The target is a nucleotidyltransferase from Microbacterium.

Target sequence: MPPHQTALNLALRSGVDLGHAWVQELADGLGVRVLFLKGPTLSRQGLRAERTSSDVDVLVDPVAFDRLCAEIVARGWQERPAPLIGRLTSVHSSTFLHPYWPCDLDVHRHYPGMLVDPGTAFDALWAEHETSVFAQRSCTVPSRLSNIVILALHSLRGTRRQARHVTELEALVKVVLTPAERAHLPGLASRTGTAATLAEVFRRMGVVVPVDPRERDSAAARRWRERVASGSFGSYFWFAALRDARGLDRAVIASRAIWPSRSDLLLSRPETVDTTVGRTAARLRRWGRGVRSVPRALGAMTLNTRNTSIEPGGPRWN

Starting minibinder sequence: MRKLKLEVPEKDYRFFKIAFEYFKERTGSEEEAFELLLEFVLKFYPEKKEENKELVEEIREEVRRE

Structure prediction before any mutation:
Amino acid sequence: MPPHQTALNLALRSGVDLGHAWVQELADGLGVRVLFLKGPTLSRQGLRAERTSSDVDVLVDPVAFDRLCAEIVARGWQERPAPLIGRLTSVHSSTFLHPYWPCDLDVHRHYPGMLVDPGTAFDALWAEHETSVFAQRSCTVPSRLSNIVILALHSLRGTRRQARHVTELEALVKVVLTPAERAHLPGLASRTGTAATLAEVFRRMGVVVPVDPRERDSAAARRWRERVASGSFGSYFWFAALRDARGLDRAVIASRAIWPSRSDLLLSRPETVDTTVGRTAARLRRWGRGVRSVPRALGAMTLNTRNTSIEPGGPRWN
Amino acid sequence: MRKLKLEVPEKDYRFFKIAFEYFKERTGSEEEAFELLLEFVLKFYPEKKEENKELVEEIREEVRRE
């Protein structure tokens, strides 16, 4: 008997396409502004070679973030549980799973590396949004220039262990900007708070983008440089969380860093064998990874602190 | 000729219309698109899938015969 073509097994591409359309319909029905990040639009804008998306990424007007997420849950999606460190570091977005949908929804309250108020950044991106068609539905996306900013932030904060992020940045700095785009970029960078966080990218693109010294020397810009310099290894996030915590919270965070709970361990490493031996083995492997990454994380935090008195051109990725 | 109605909550109606047009474009067949749409709707409402199991199988049999 030939295998039944199971139409119920929605292909990943179809799930991603219909996911964009579904979220756009939901947002429009609620009167909520959204911008679909990355995905197939980047190829159409000449920013990336076509490749299969694995999820739907959407940036939501921050004032409506909780409302949109609640409606997503009301329609059968479940927010992915996160281990402690994930909750401490990923306050900018929520991921939703649906048992019968082949891709996830990644819903963002704000975008890391945009140092202004999230509503201000959203309004700046929204003011120049474009449309892109997914599953025959017109969906709102950032302009080409805004996607250059977003993609640069994304690639810059990726770990140095992933050579593709360096390759993306090198390709991105060579993208040809129209004269209108070149003229517009400094204003966009100011309104999104990316002048300092992307200073080296803009320099390499040959665009003069003024950097307010107060933004460059801000605590937020310092944390961004630390994250980029650390390569976004997990040990950096644990040390940053410890630095920011107070009192008993600090003790809880430290103990969980050394000896994660069963639930945190299984959430972060689903392949862990859920036995005493398996969990202990996973914890020891975690210590091994930590030994390799701790010196870099501490160095990045120390060097970035000393370098704030030097007026750097922003984070470098080589 | 018999009519088959698929009732969905009004909040989801426009989305399922969009999905049906998408499936028609991908399959080139209105019958295959409707089968895909039916199964897709049931992914949104899994309790209805069990409640309507026999009807779903009847529809699948009719689609295969034609």
């Amino acid at each position: 008997m030939p295998p039944h073509q199971t139409a119920l097994n929605l292909a990943l591409r179809s799930g991603v396409d219909l996911g964009h359309a579904w979220v756009q319909e939901l947002a429009d029905g609620l009167g909520v502004r959204v911008l679909f990040l990355k995905g197939p639009t980047l190829s159409r804008q000449g920013l990336r070679a076509e490749r299969t998306s694995s999820d739907v990424d959407v940036l939501v007007d921050p004032v409506a973030f909780d409302r949109l997420c609640a409606e997503i849950v009301a329609r059968g999606w479940q927010e992915r549980p996160a281990p402690l460190i994930g909750r401490l570091t990923s306050v900018h977005s929520s991921t939703f799973l649906h048992p019968y949908w082949p891709c996830d929804l990644d819903v963002h309250r704000h975008y890391p590396g945009m140092l202004v108020d999230p509503g201000t950044a959203f309004d700046a991106l929204w003011a120049e949004h474009e449309t892109s068609v997914f599953a025959q539905r017109s969906c709102t996306v950032p302009s080409r220039l805004s996607n250059i900013v977003i993609l640069a932030l994304h690639s810059l904060r990726g770990t140095r262990r992933q050579a593709r992020h360096v390759t993306e940045l090198e390709a991105l700095v060579k993208v040809v900007l129209t004269p209108a785009e070149r003229a517009h970029l400094p204003g966009l960078a100011s309104r999104t708070g990316t002048a300092a966080t992307l200073a080296e990218v803009f320099r390499r693109m040959g665009v003069v983008v003024p950097v307010d010294p107060r933004e460059r020397d801000s605590a937020a810009a310092r944390r961004w440089r630390e994250r980029v310099a650390s390569g976004s290894f997990g040990s950096y996030f644990w040390f940053a969380a410890l630095r920011d915590a107070r009192g008993l919270d600090r003790a809880v965070i430290a103990s969980r860093a050394i000896w994660p709970s069963r639930s945190d361990l299984l959430l972060s490493r689903p392949e862990t064998v859920d036995t005493t031996v398996g969990r202990t083995a996973a914890r020891l492997r975690r210590w091994g990874r930590g030994v390799r990454s701790v010196p870099r994380a501490l160095g990045a935090m120390t060097l970035n602190t000393r370098n704030t008195s030097i007026e750097p051109g922003g984070p470098r990725w080589n | 000729m018999r009519k088959l109605k698929l009732e969905v909550p009004e909040k989801d109606y426009r989305f399922f219309k969009i999905a049906f047009e998408y499936f028609k474009e991908r399959t080139g067949s209105e019958e295959e698109a409707f089968e895909l749409l039916l199964e897709f709707v049931l992914k949104f409402y899994p309790e209805k899938k069990e409640e309507n199991k026999e009807l779903v199988e009847e529809i699948r049999e009719e689609v295969r015969r034609e």

All structures and binding effects described here are computed predictions, not laboratory measurements.

## Variant 1: Tyr22→Lys

The binder receives Tyr22→Lys in helix 1, and the predicted outcome is a decline in binding. The tyrosine hydrogen-bonds to target Ser14 and Asp17 and rests against Leu18 and Ala135. With lysine, no reliable bound arrangement emerges, perhaps because a flexible, charged chain replaces that ring poorly. The starting design stays.

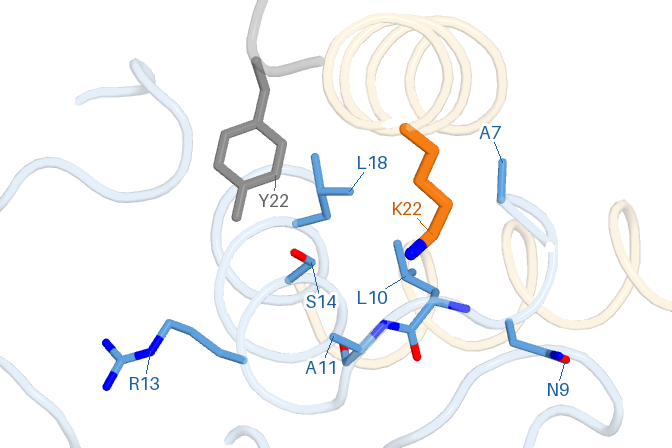
Tyr22→Lys is overlaid on the earlier pose near target Ser14 and Leu18, with the old side chain gray, the new one orange and target residues blue. Each close-up shows one of several predicted models, with close polar atoms joined by dashes; the text goes by what most predictions agree on, which may be fewer bonds.

## Variant 2: Ile18→Leu/Tyr22→Leu

Predicted affinity after Ile18→Leu/Tyr22→Leu stands below that of the starting design. Binder Ile18, also in helix 1, lies against target Glu25 and Arg137. Leucine changes the branching there and, at position 22, cannot make tyrosine's hydrogen bonds. The variant's placement is uncertain, and neither mutation can be blamed alone. Both are dropped.

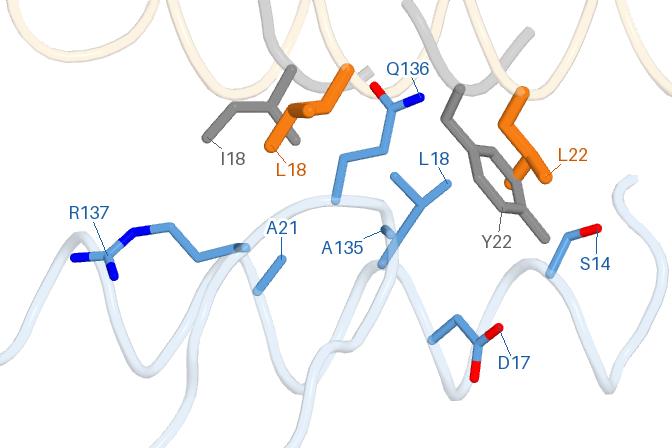
Ile18→Leu/Tyr22→Leu is shown with target Ser14, Asp17, Leu18 and Arg137.

## Variant 3: Lys43→Ile/Lys49→Leu

When Lys43→Ile/Lys49→Leu is applied, binding is expected to strengthen greatly. In helix 2, binder Lys43 touches target Tyr100, whereas isoleucine reaches both Tyr100 and Trp101. In helix 3, binder Lys49 has no steady partner, whereas leucine meets target Tyr100. Hydrophobic side chains plausibly suit this aromatic loop better than charged ones, though the two contributions cannot be separated.

Elsewhere, binder Glu21 meets target Gln136 and binder Arg26 forms a salt bridge with target Asp17, while some other helix 1 packing is lost. This becomes the best design so far.

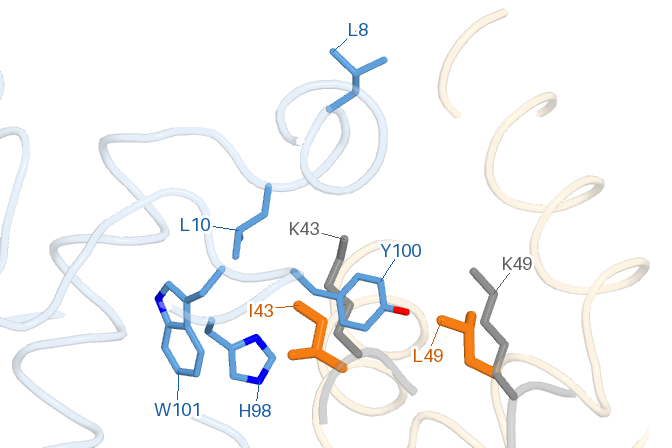
Lys43→Ile/Lys49→Leu is shown with target His98, Tyr100 and Trp101.

## Variant 4: Ile43→His

If Ile43→His is applied, modelled binding drops sharply. Histidine keeps target Tyr100, touches Thr6 and Leu8 and hydrogen-bonds to the Thr6 backbone, but gives up Trp101. Binder Phe40 also shifts from target Leu10 to Leu8. New contacts need not mean a better fit: a polar ring probably suits this hydrophobic patch less well. Ile43 is kept.

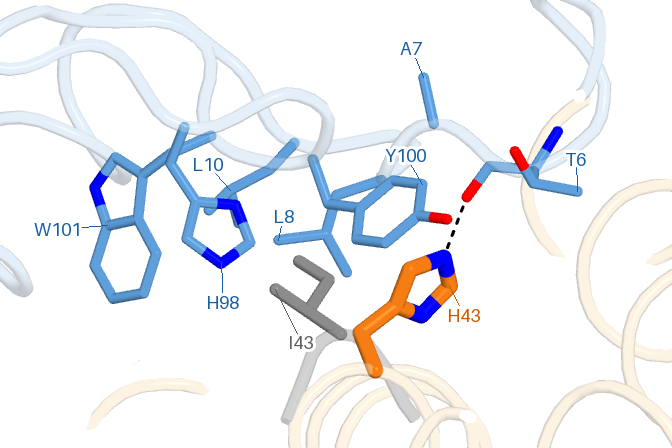
Ile43→His is shown with target Thr6, Leu8, Tyr100 and Trp101.

## Variant 5: Pro46→Tyr

Helix 3 receives Pro46→Tyr, and the computed outcome is an improvement in binding. In the best design so far, the proline has no lasting target contact. Tyrosine hydrogen-bonds to the backbone of target Gly76 and lies against His98, Pro99 and Tyr100, so the gain likely comes from a large ring reaching across these loops. Binder Leu42 also meets target Leu8, and binder Glu50 hydrogen-bonds to target Tyr100, although binder Arg26 loses its salt bridge. Tyr46 is carried forward with Ile43 and Leu49.

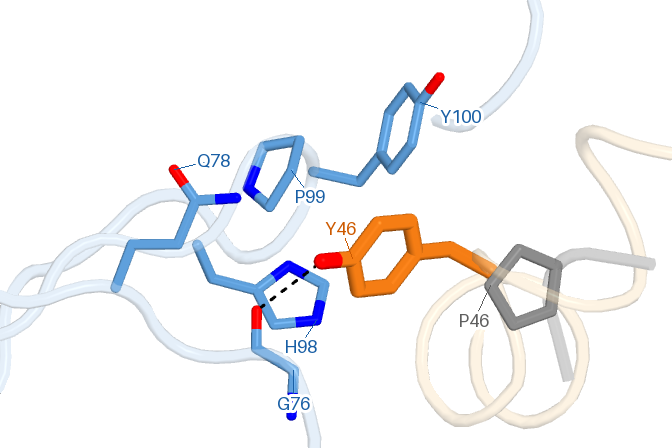
Pro46→Tyr is shown with target Gly76, His98, Pro99 and Tyr100.

## Variant 6: Tyr22→Leu/Phe23→Tyr

Predicted affinity after Tyr22→Leu/Phe23→Tyr stands far below that of the best design so far. Binder Phe23, in helix 1, sits on target Leu10 and Leu18, where an added hydroxyl may be costly to bury. Position 22 meanwhile loses its hydrogen-bonding group. No dependable complex is available to test either explanation, and the pair is discarded.

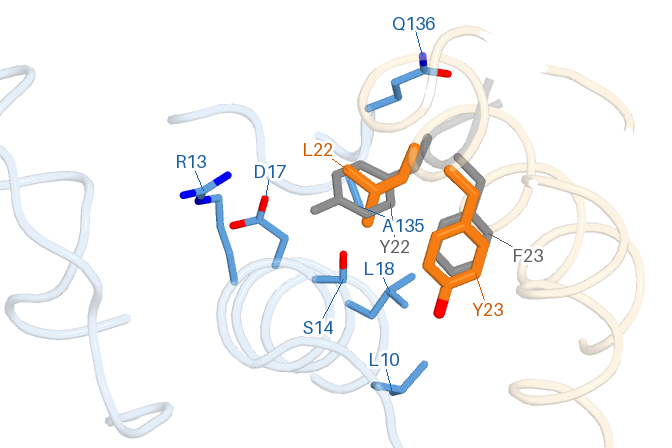
Tyr22→Leu/Phe23→Tyr is shown with target Leu10, Ser14, Asp17 and Leu18.

## Variant 7: Glu39→Asn

When Glu39→Asn is applied in helix 2, binding is expected to stay about the same. Glutamate hydrogen-bonds to the backbone of target Asn9, and asparagine to that of both Leu8 and Asn9. Lost packing may offset this gain: binder Phe23 and Ile43 both leave target Leu10, and Ile43 also leaves target Trp101. Glu39 stays.

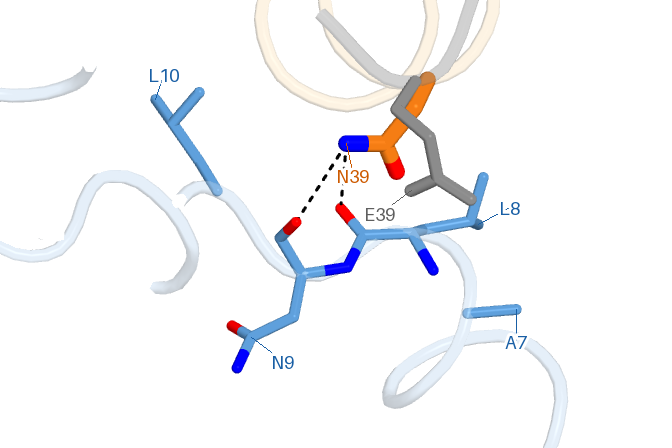
Glu39→Asn is shown with target Leu8, Asn9 and Leu10.

## Variant 8: Tyr22→Arg/Glu25→Ile

If Tyr22→Arg/Glu25→Ile is applied to helix 1, predicted binding falls steeply. Binder Glu25 hydrogen-bonds to target Gln136, which an isoleucine side chain cannot do. Arginine might seem a good partner for target Asp17, but it sacrifices the aromatic ring. The variant cannot be placed reliably, so the share of each mutation is unknown, and neither is kept.

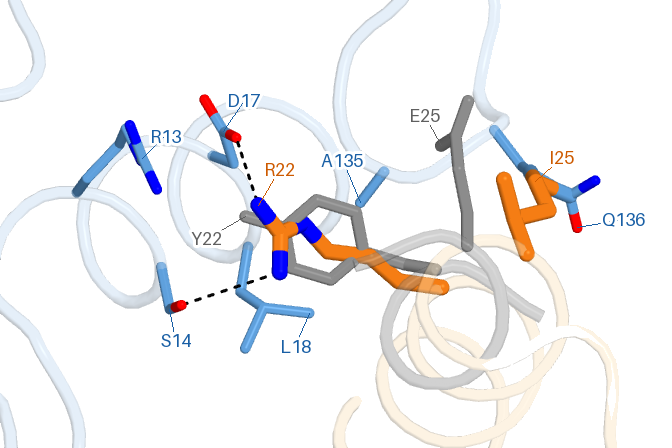
Tyr22→Arg/Glu25→Ile is shown with target Arg13, Asp17 and Gln136.

## Variant 9: Ala19→Arg/Ile43→Leu

The binder receives Ala19→Arg/Ile43→Leu, and the modelled outcome is a large decline in binding. Binder Ala19, in helix 1, only grazes target Leu18, and a long, charged arginine may not fit there. Binder Ile43 by now nestles among target Leu8, Leu10, Tyr100 and Trp101, where branching could matter. Without a trustworthy pose, both ideas remain inferences. The pair is dropped.

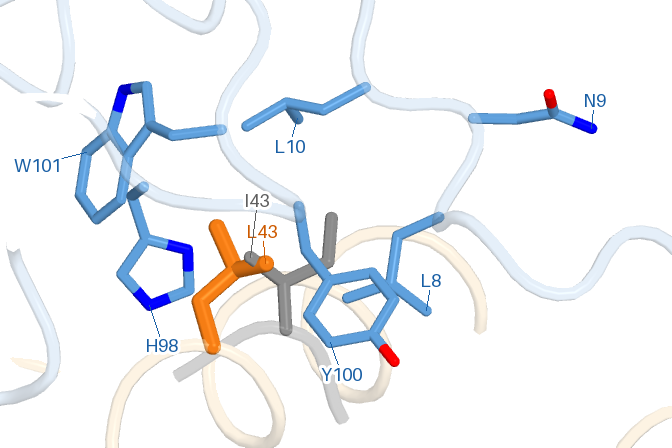
Ile43→Leu is shown with target Leu8, Leu10, Tyr100 and Trp101.

## Variant 10: Ile43→Gln/Tyr46→Pro

Computed affinity after Ile43→Gln/Tyr46→Pro stands far below that of the best design so far. Glutamine brings a polar amide to a hydrophobic site, and restoring proline removes the ring that spans target Gly76 and Tyr100. Both could weaken the hold on the target's loops, though the new contacts are unresolved. Ile43 and Tyr46 remain.

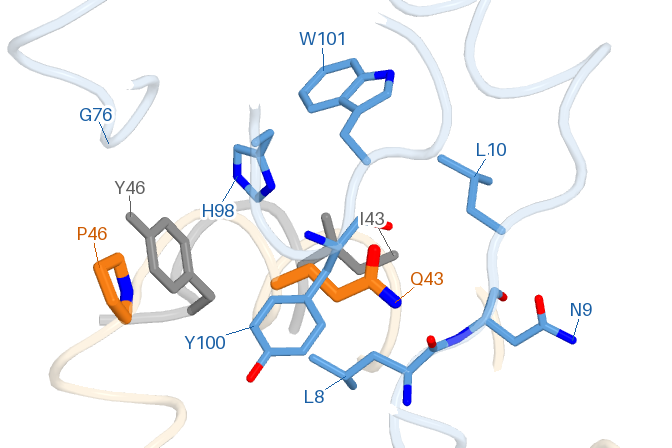
Ile43→Gln/Tyr46→Pro is overlaid on the earlier pose near target Gly76, Tyr100 and Trp101.

## Variant 11: Tyr22→Leu/Tyr46→Pro

When Tyr22→Leu/Tyr46→Pro is applied, binding is expected to weaken greatly. The binder gives up hydrogen-bonding rings at separate parts of the interface, one facing target Ser14 and Asp17, the other target Gly76. Losing both may explain why no convincing complex is found. Both tyrosines are retained.

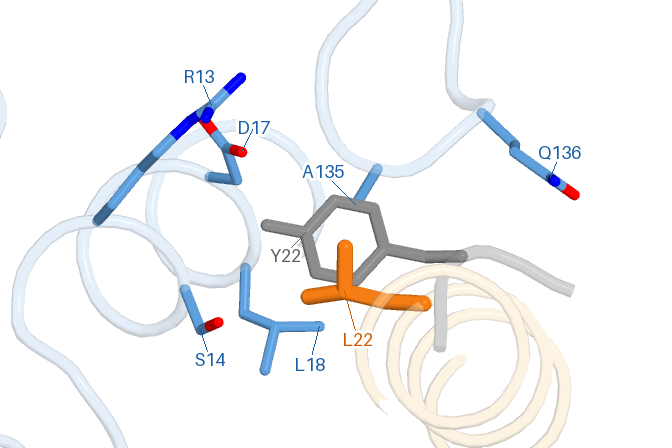
Tyr22→Leu is shown with target Ser14, Asp17 and Leu18.

## Variant 12: Tyr22→Leu

If Tyr22→Leu is applied alone, predicted binding goes down. Leucine still touches target Ser14, Leu18 and Ala135, but the hydrogen bonds to Ser14 and Asp17 disappear. Binder Glu25 also loses its bond to target Gln136, while binder Arg26 gains one to target Ser14. Hydrophobic packing apparently does only part of tyrosine's job, and Tyr22 stays. The steeper predicted losses in variants 6 and 11 suggest that Phe23→Tyr and Tyr46→Pro each add a cost there.

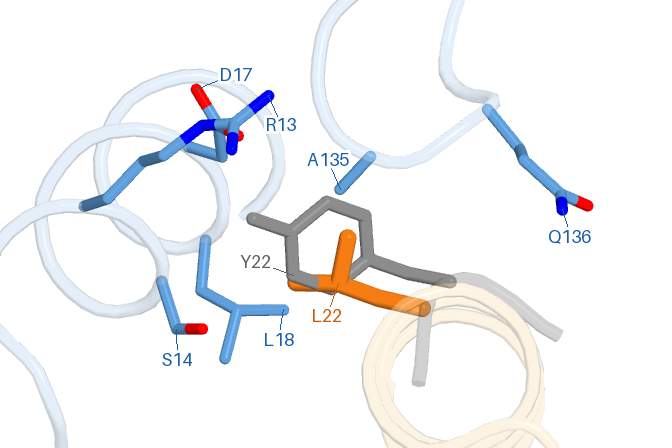
Tyr22→Leu is shown with target Ser14, Asp17, Leu18 and Ala135.

## Variant 13: Tyr46→Glu

Helix 3 receives Tyr46→Glu, and the predicted outcome is a large decline in binding. Charged glutamate cannot donate a hydrogen bond as tyrosine can, and it offers no flat ring to target His98, Pro99 and Tyr100. Its pose is uncertain, but this result and the comparison with proline both point to the value of Tyr46, which is kept.

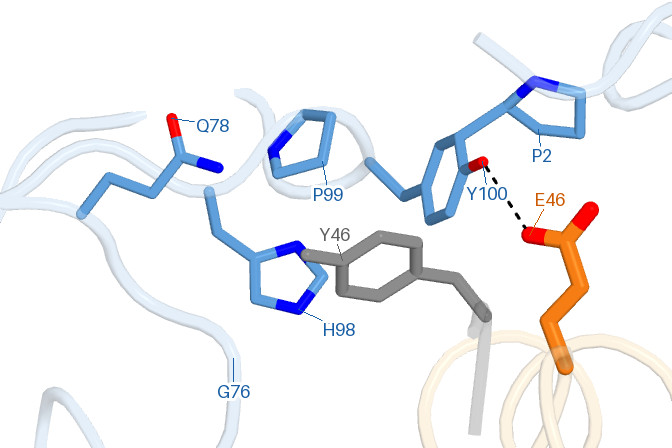
Tyr46→Glu is shown with target Gly76, His98, Pro99 and Tyr100.

## Variant 14: Ile43→Phe

Modelled affinity after Ile43→Phe stands below that of the best design so far. Phenylalanine keeps target Leu8, Leu10 and Tyr100 but misses Trp101. Binder Glu39 and Arg60 also lose their hydrogen bonds to the target backbone at Asn9 and Ala7. Shape seems to matter alongside hydrophobicity, since both rings tried here fare worse than compact isoleucine. Ile43 stays.

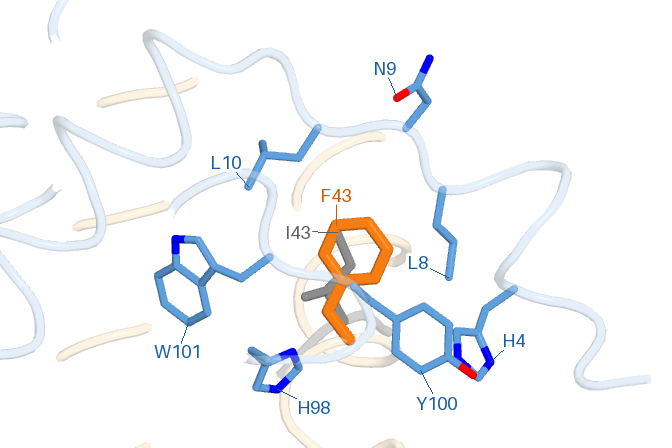
Ile43→Phe is shown with target Leu8, Leu10, Tyr100 and Trp101.

## Variant 15: Asp12→Gly/Ala19→Val

When Asp12→Gly/Ala19→Val is applied, binding is expected to weaken sharply. Glycine removes the salt bridge from binder Asp12 to target Arg75 and may loosen helix 1, while valine adds bulk beside target Leu18. The bound arrangement is unclear and either mutation could be responsible, so neither is carried forward.

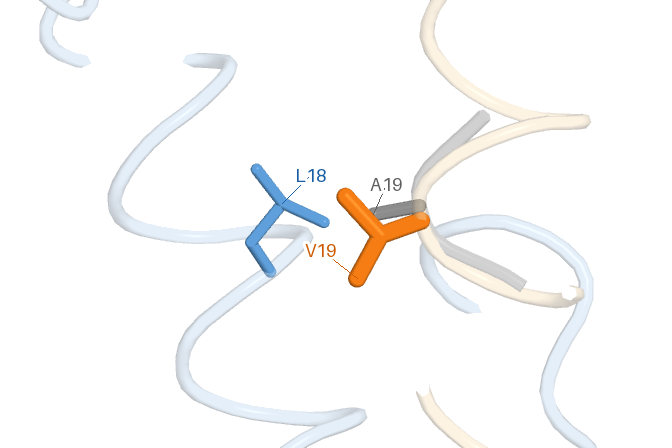
Ala19→Val is shown with target Leu18.

## Variant 16: Phe40→Asp/Ile43→Leu

If Phe40→Asp/Ile43→Leu is applied to helix 2, computed binding falls steeply. Binder Phe40 sits among target Leu10, Leu18 and Trp101, where burying aspartate's charge is probably costly. However, no reliable pose emerges and Ile43→Leu is never tested alone, so the loss cannot be assigned to one mutation. Both are discarded.

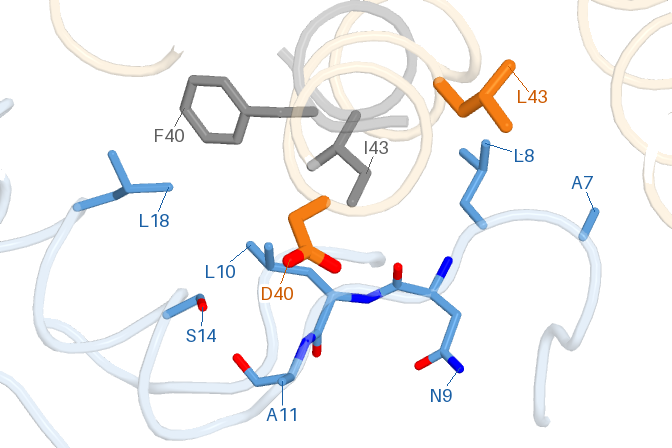
Phe40→Asp/Ile43→Leu is overlaid on the earlier pose near target Leu8, Leu10 and Leu18.

## What the predictions favor

The best design overall is variant 5, which carries Lys43→Ile/Pro46→Tyr/Lys49→Leu and is predicted to bind far better than the start.

Final sequence: MRKLKLEVPEKDYRFFKIAFEYFKERTGSEEEAFELLLEFVLIFYYEKLEENKELVEEIREEVRRE

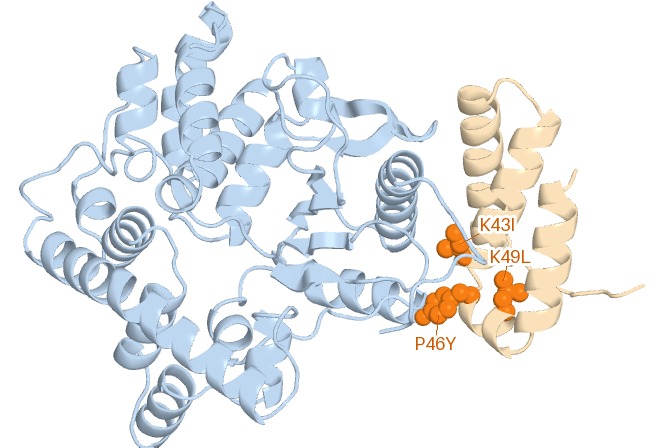
The final complex shows the target in pale blue and the binder in pale orange, with side chains that differ from the start as orange spheres.

The predictions most clearly favor three binder residues. Tyr22 combines ring packing with hydrogen bonds to target Ser14 and Asp17. Ile43 fits a compact hydrophobic side chain among target Leu8, Leu10, Tyr100 and Trp101. Tyr46 lays a ring along target His98 to Tyr100 and bonds to the Gly76 backbone. Binder Leu49 is never tested alone and has no steady contact in the final complex.

Paired mutations more tentatively favor keeping the binder's nonpolar Phe23 and Phe40, small Ala19 and acidic Asp12, while position 39 accepts glutamate or asparagine. The predictions argue against charged or purely aliphatic residues at position 22, polar or bulky aromatic ones at 43, and proline or glutamate at 46.